# Mutating an antibody Fv against an Ecp2 effector domain

The target is an Ecp2 effector protein domain-containing protein from Teratosphaeria, possibly just one domain of it.

Target sequence: MGIKTIITAITSMTLSGIASGSPVLAERANTTGFWNTNPNQGEQSCYASDYFKKVDYAVYVGYPWQDFGNSGCGKLQDCIEDAAEADGDWKLSEWGCSSYNGYVEGKVVYITFRASLRGHADGINACLTTAFPSVNGFNCPQY

Starting antibody Fv: VH: QVQLQQSDAELVKPGASVKISCKASGYKSRSGEAHWAKQKPEQGLEWIGYIFSKIDLTKYNEKFKGKATLTADKSSSTAYMQLNSLTSEDSAVYFCKRGKASHWGQGTTLTVSS VL: DIQMTQSPASLSVSVGETVTITCRASENTYYSLAWYQQKQGKSPQLLVYAADIVADGVPSRFSGSGSGTQYSLKINSLQSEDFGSYYCQHHNSSLRTFGGGTRLEIK

Modelled complex:
Amino acid sequence: MGIKTIITAITSMTLSGIASGSPVLAERANTTGFWNTNPNQGEQSCYASDYFKKVDYAVYVGYPWQDFGNSGCGKLQDCIEDAAEADGDWKLSEWGCSSYNGYVEGKVVYITFRASLRGHADGINACLTTAFPSVNGFNCPQY
Amino acid sequence: QVQLQQSDAELVKPGASVKISCKASGYKSRSGEAHWAKQKPEQGLEWIGYIFSKIDLTKYNEKFKGKATLTADKSSSTAYMQLNSLTSEDSAVYFCKRGKASHWGQGTTLTVSS
Amino acid sequence: DIQMTQSPASLSVSVGETVTITCRASENTYYSLAWYQQKQGKSPQLLVYAADIVADGVPSRFSGSGSGTQYSLKINSLQSEDFGSYYCQHHNSSLRTFGGGTRLEIK
Repeated sequence: MGIKTIITAITSMTLSGIASGSPVLAERANTTGFWNTNPNQGEQSCYASDYFKKVDYAVYVGYPWQDFGNSGCGKLQDCIEDAAEADGDWKLSEWGCSSYNGYVEGKVVYITFRASLRGHADGINACLTTAFPSVNGFNCPQY
Repeated sequence: QVQLQQSDAELVKPGASVKISCKASGYKSRSGEAHWAKQKPEQGLEWIGYIFSKIDLTKYNEKFKGKATLTADKSSSTAYMQLNSLTSEDSAVYFCKRGKASHWGQGTTLTVSS
Repeated sequence: DIQMTQSPASLSVSVGETVTITCRASENTYYSLAWYQQKQGKSPQLLVYAADIVADGVPSRFSGSGSGTQYSLKINSLQSEDFGSYYCQHHNSSLRTFGGGTRLEIK
């Protein structure tokens, strides 16, 4: 893995580089700026963890839950599933979408899912951008 | 039976533009997607780009930025690729692929000749 | 960008023999790799995806394997209808780059 890939592709809050196949606290986070479970309104953070042939995503979105809700979650799930079908080689599983129970309830939408292969973040990021038009900078990793 | 029908072969002069279509029948795509590839005679496949129009996503191989423009009708089963400023290096068969990775169009032969 | 080196470029073999075609990537592709068959004058058809999953309708004599930067397509007990060209393709990034191809000729 070249220095260019490390410098240009990864902004990380981790203590070391990417560690394949194992959860390592903070060291494996590929971020869209910083790891943040309580982003301000209009901000977000996306974390991805690499498993054998699979990528687990966790997305925190600074967006009022009452304006998104189960209907927003359903539309977002449909979008990401459609993108997976369009790209042909991957599937979505382990879907979760809810209000995040942090210090500021109702202000963060929390989305989790598993992609069956790497290389599909473009569709995921496009779906997130469509779902949250007031939120900037979705940049979930390709991983 | 799913069919992807591409537009007919084209014979054109250098400097012209062409628009190749790829229409699906018996198949519905919820994302409005198409992938495109180029193949010169007796040579390998070269990826051009893809469009997933329902989510406003288009990606290009850097080699084809400015050469190719991918579009689609969001309400129909038709995807398009426009090729601009044609030269003899653009003479090739162009394929579309739509849906799960099993459906390719028949190819469209483009000949750019003085 | 990930570069794909496919080998051999061409191969001439007899019916009934076993063939292995390899694809080497400049970077780890993490199993995000597919194999296509293209018969002369025809469109490509998917054989294998996710490195080792054989597509529906593909004969069991085809198999894929590999990891990291090196992947293989294996054809056991070659049949006369198997001649043509074979391509790998990665998708470990926003790009979907093909290998250079392998022409398989039947003696």

The Fv reaches a helical patch of the target (C79, D82, D122, A126, C127) and nearby loops (K53, D87, L117, R118). Binder residues are marked HC (heavy chain) or LC (light chain) and numbered sequentially along each chain; unmarked residues are the target's. Each step mutates the template, the best design so far. All structures and effects on binding are computed, not measured.

## Step 1: LC Y30I

What happens when this CDR-L1 tyrosine becomes isoleucine?

Prediction: No real change, so the template stays. Isoleucine rests against R118 as tyrosine did and adds a backbone hydrogen bond there, while LC A50 loses its bond to K53.

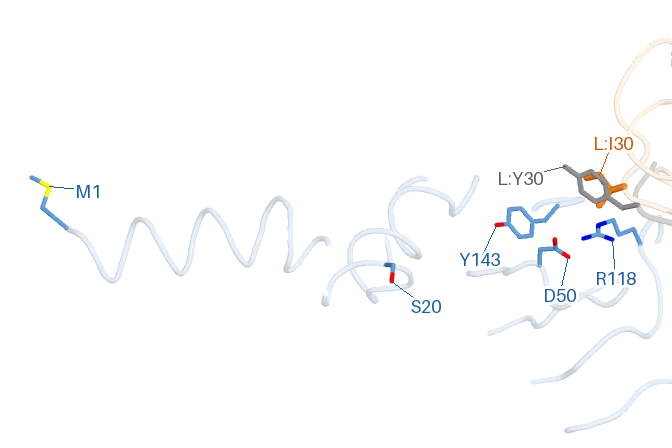
LC Y30I with R118 and Y143: old side chain gray, new one orange, target residues blue. Here and below, any dashes link polar atoms that lie close in one sampled model; the description keeps to bonds found in a majority of the models.

## Step 2: HC R30N, HC S31T, LC S32I, LC N92R

How do four mutations across CDR-H1, CDR-L1 and CDR-L3 fare?

Prediction: A large loss, with no reliable binding mode; the template stands. HC R30 formed a salt bridge with D82, LC N92 hydrogen-bonded to R118, and both serines only grazed the target. Removing the bridge or bringing arginine near R118 could hurt, but neither is tested alone.

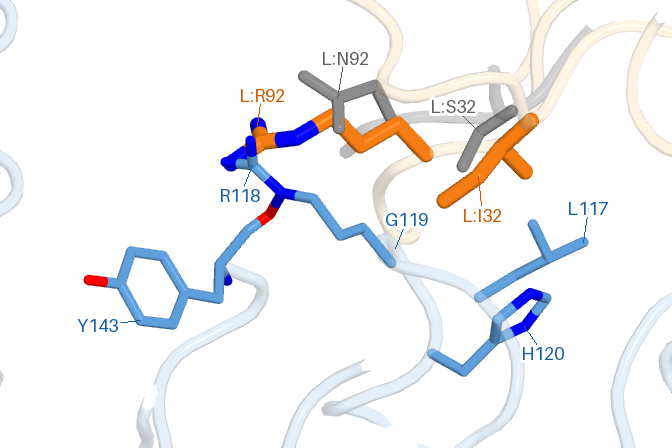
LC N92R and LC S32I, overlaid on the template's pose, with L117, R118 and Y143.

## Step 3: HC S31G, LC Y31H, LC S32K, LC N92Y

What does this mostly light-chain combination do?

Prediction: The loss is large, no convincing complex forms, and the mutations are dropped. They replace LC Y31, which lay against K53, and LC N92, which bonded to R118. A lysine near R118 might be repelled, though blame cannot be assigned.

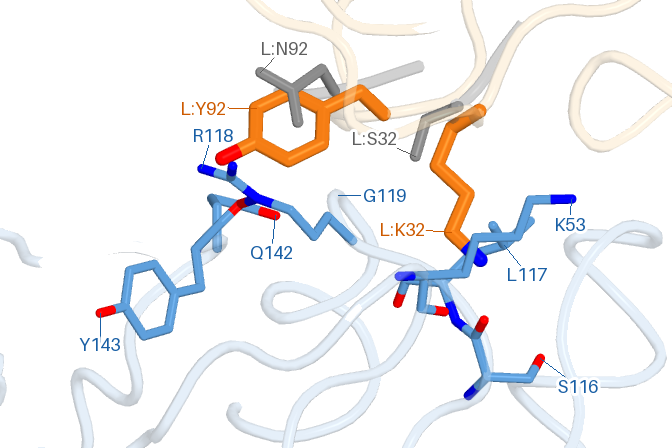
LC N92Y and LC S32K, superimposed on the template's pose, with K53, R118 and Y143.

## Step 4: LC S32D

How does aspartate do at this CDR-L1 position?

Prediction: Another large loss, and the template remains. The serine brushed R118, so an acid might seem complementary, yet the model finds no dependable placement. The contacts do not explain why.

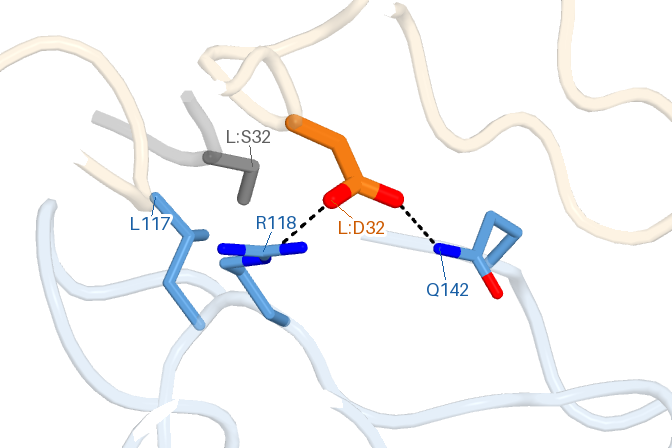
LC S32D with L117, R118 and Q142.

## Step 5: LC R96G

What follows from removing this CDR-L3 side chain?

Prediction: Neither gain nor loss; arginine stays. Its salt bridge with D87 and hydrogen bond to the G119 backbone vanish. The Fv shifts, however, and new links, including HC R98 to E85, may compensate.

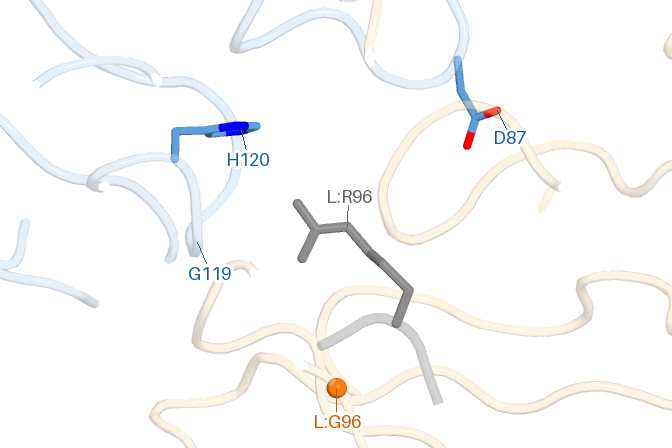
LC R96G with D87, G119 and H120.

## Step 6: HC K54T, HC I55V, HC L57F, LC N92Y

How do three CDR-H2 mutations and a CDR-L3 tyrosine fare together?

Prediction: A gain, and all four enter the template. HC T54 meets C79 and hydrogen-bonds to D82, where lysine had no stable contact. HC V55 trades C79 for T130, while HC F57 covers A126 as well as D122. LC Y92 exchanges the R118 hydrogen bond for packing against Q142 and Y143. Fuller coverage of the helices plausibly helps, but the credit is shared.

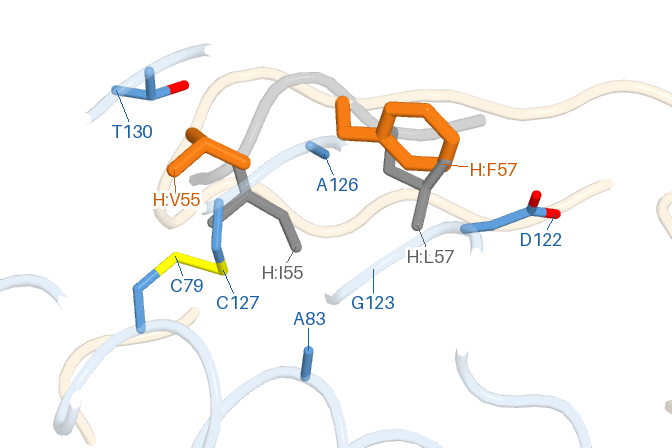
HC I55V and HC L57F with C79, D122, A126, C127 and T130.

## Step 7: HC F52L, HC K59H, LC Y30G, LC I53L

What comes of these mutations in CDR-H2, CDR-L1 and CDR-L2?

Prediction: Binding holds about level, and none is kept. As the Fv repositions, HC L52 leaves C79 and C127 for G123, and LC L53 reaches K53. Perhaps offsetting this, HC H59 forfeits the D122 salt bridge and LC G30 loses R118 and Y143.

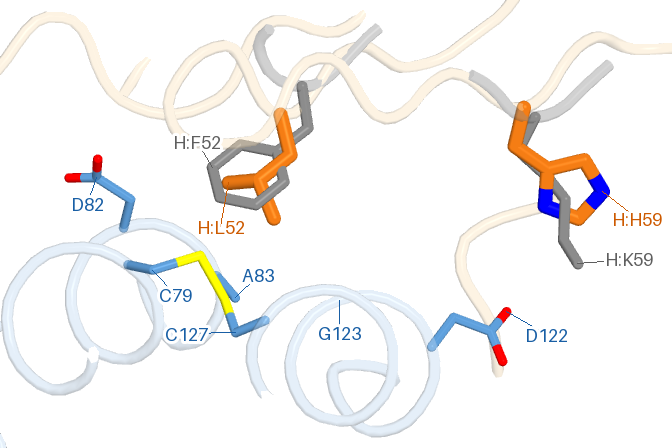
HC F52L and HC K59H with D82, A83, D122 and G123.

## Step 8: HC S31H, HC T54W, HC F57W

What do larger rings in CDR-H1 and CDR-H2 bring?

Prediction: A loss, leaving the template unchanged. The tryptophans retain their predecessors' contacts, and HC W54 adds D78. But HC H31 and HC R30 loosen against D82, and HC H35 loses its hydrogen bond to D87. The combined bulk may disturb the fit.

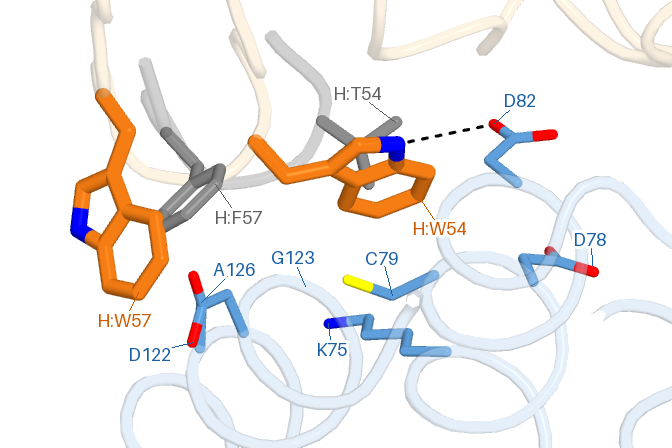
HC T54W and HC F57W with D78, C79, D82, D122 and A126.

## Step 9: HC F52L, HC G99S, LC S32V

What if the CDR-H2 leucine comes with mutations in CDR-H3 and CDR-L1?

Prediction: The trio brings a gain and is carried forward. HC L52 again trades C79 and C127 for G123. Faint contacts become closer packing for HC S99 against E85 and LC V32 against L117 and R118, whose hydrocarbon portions should suit valine. The Fv also shifts, bringing LC Y36, LC L46 and LC Y49 to D87. No single mutation can claim the effect.

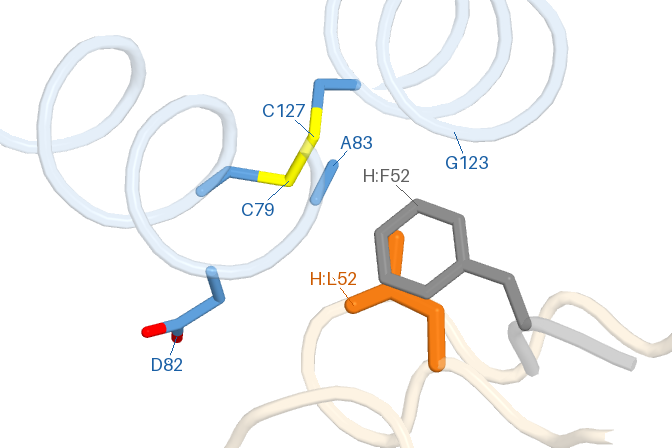
HC F52L with C79, D82, A83, G123 and C127.

## Step 10: HC V55F

What does phenylalanine do at this CDR-H2 position?

Prediction: A large loss, so valine stays. It nestles against C79, A126 and T130, whereas the variant has no credible docked arrangement. The ring probably does not fit.

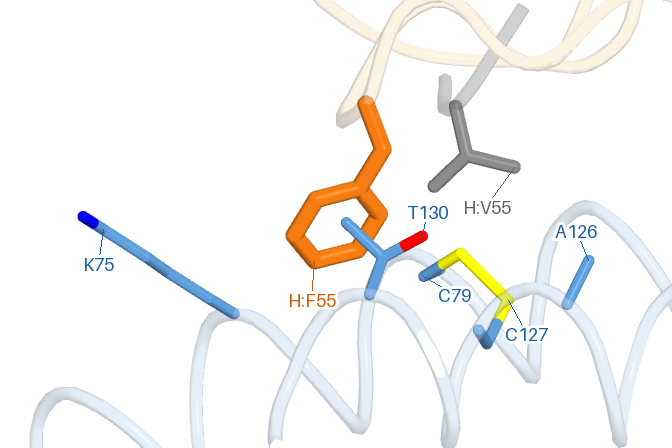
HC V55F with C79, A126 and T130.

## Step 11: HC V55W

And tryptophan at the same position?

Prediction: It too gives a large loss and is discarded. No trustworthy complex replaces valine's packing. Since isoleucine also fitted, this spot seems to accept branched aliphatic side chains but not bulky rings.

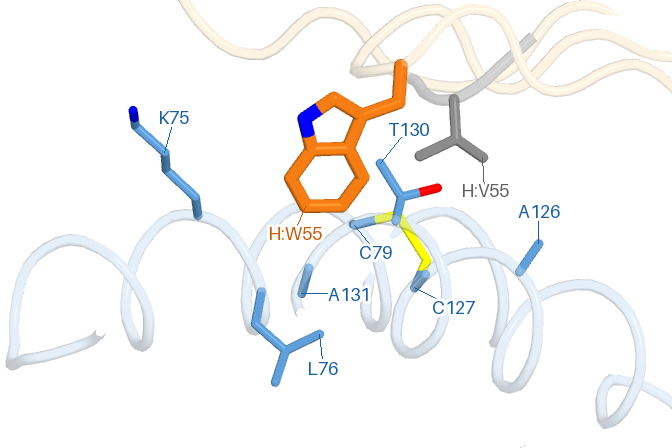
HC V55W with L76, C79, A126 and T130.

## Step 12: LC Y31R

How does arginine compare with this CDR-L1 tyrosine?

Prediction: The result is a loss, and tyrosine remains. Its ring lay against K53; arginine puts a positive charge there instead, suggesting repulsion. The backbone hydrogen bond from LC A50 to K53 also disappears.

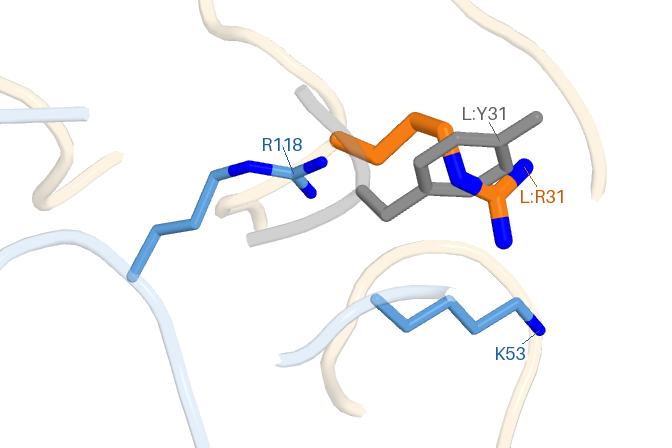
LC Y31R with K53 and R118.

## Step 13: HC E33Y

What happens when this CDR-H1 glutamate becomes tyrosine?

Prediction: A gain, and tyrosine joins the template. Glutamate only skimmed D82, A83 and E85. Tyrosine sits against A83 and hydrogen-bonds to its backbone, while HC T54 packs closer to D82. Removing a negative charge near two acids probably helps too.

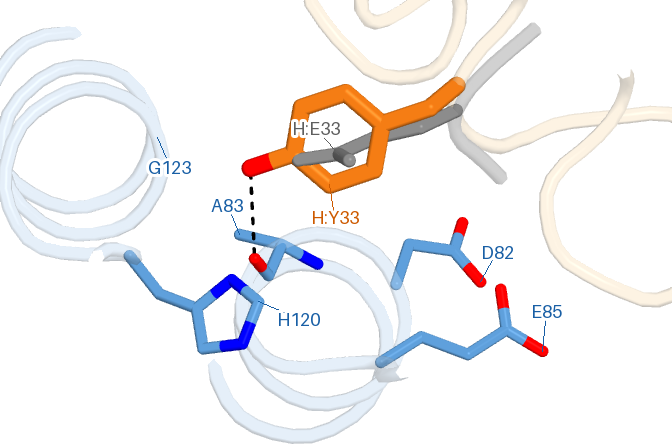
HC E33Y with D82, A83 and E85.

## Step 14: HC T54E

What does an acid do at this CDR-H2 position?

Prediction: Binding shows a loss, so threonine is retained. Glutamate still meets C79 but swaps the D82 hydrogen bond for a likely charge repulsion. New salt bridges from HC R30 to D78 and D82 apparently cannot compensate.

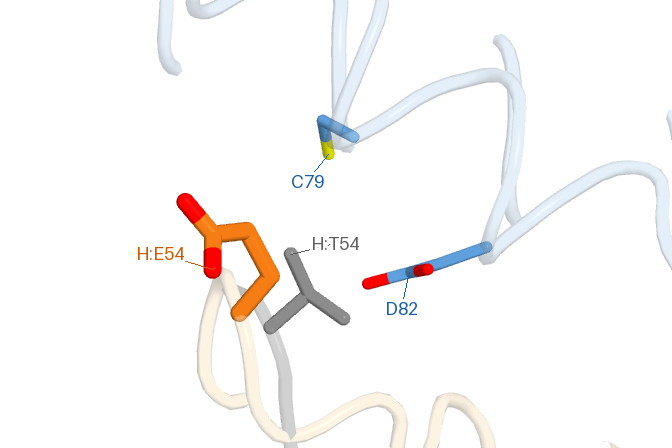
HC T54E with C79 and D82.

## Step 15: LC A50G

What is the effect of deleting this CDR-L2 methyl group?

Prediction: Essentially no change; alanine stays. The backbone hydrogen bond to K53 goes and LC V32 leaves L117, possibly balanced by new contacts between LC Y92 and Q142.

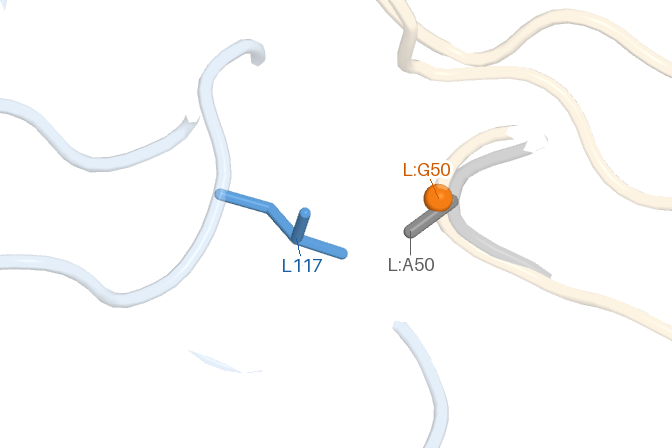
LC A50G with L117.

## Step 16: LC S94G

How does glycine fare at this CDR-L3 position?

Prediction: No appreciable gain or loss, and the template is kept. Serine and glycine both merely brush D122 and Q142, so the side chain seems to contribute little.

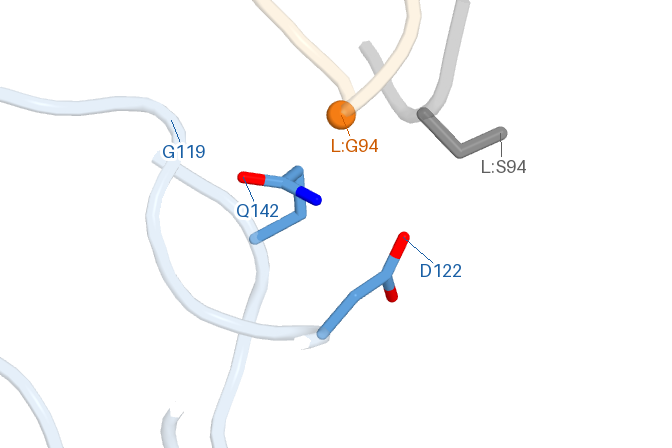
LC S94G with G119, D122 and Q142.

## The resulting design

The best design comes from step 13 and carries HC E33Y, HC F52L, HC K54T, HC I55V, HC L57F, HC G99S, LC S32V and LC N92Y. It shows a large predicted gain over the start, with a confidently modelled interface.

Final sequence: VH: QVQLQQSDAELVKPGASVKISCKASGYKSRSGYAHWAKQKPEQGLEWIGYILSTVDFTKYNEKFKGKATLTADKSSSTAYMQLNSLTSEDSAVYFCKRSKASHWGQGTTLTVSS VL: DIQMTQSPASLSVSVGETVTITCRASENTYYVLAWYQQKQGKSPQLLVYAADIVADGVPSRFSGSGSGTQYSLKINSLQSEDFGSYYCQHHYSSLRTFGGGTRLEIK

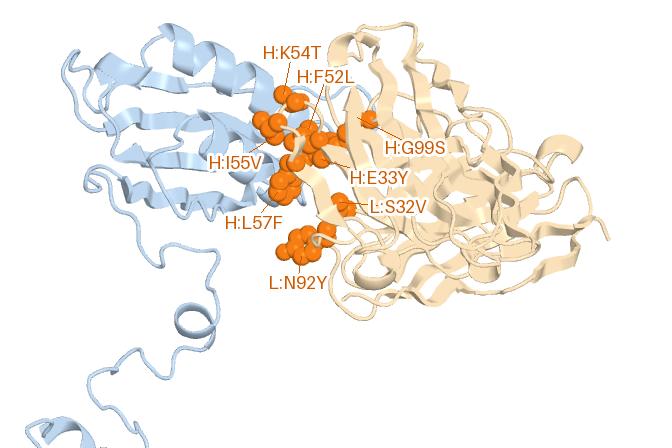
The final complex, with the target pale blue, the binder pale orange and the mutated side chains as orange spheres.

## What this target wants

On the helices, the predictions favor a compact aliphatic residue at HC 55 against C79, A126 and T130, and neutral hydrogen-bonding side chains near D82 and A83, as in HC T54 and HC Y33. HC L52 and HC F57 extend the packing, though neither is tested alone.

On the loops, the favored design places uncharged packing residues against K53 (LC Y31), L117 and R118 (LC V32), Y143 (LC Y92) and W90 (LC Y49). Salt bridges join HC K59 to D122, HC K97 to D87, HC K100 to E85 and LC D52 to K53, although their individual worth is unknown.

The predictions disfavor large rings at HC 55, acids at HC 33 and HC 54, arginine at LC 31, and aspartate at LC 32, even with R118 close by.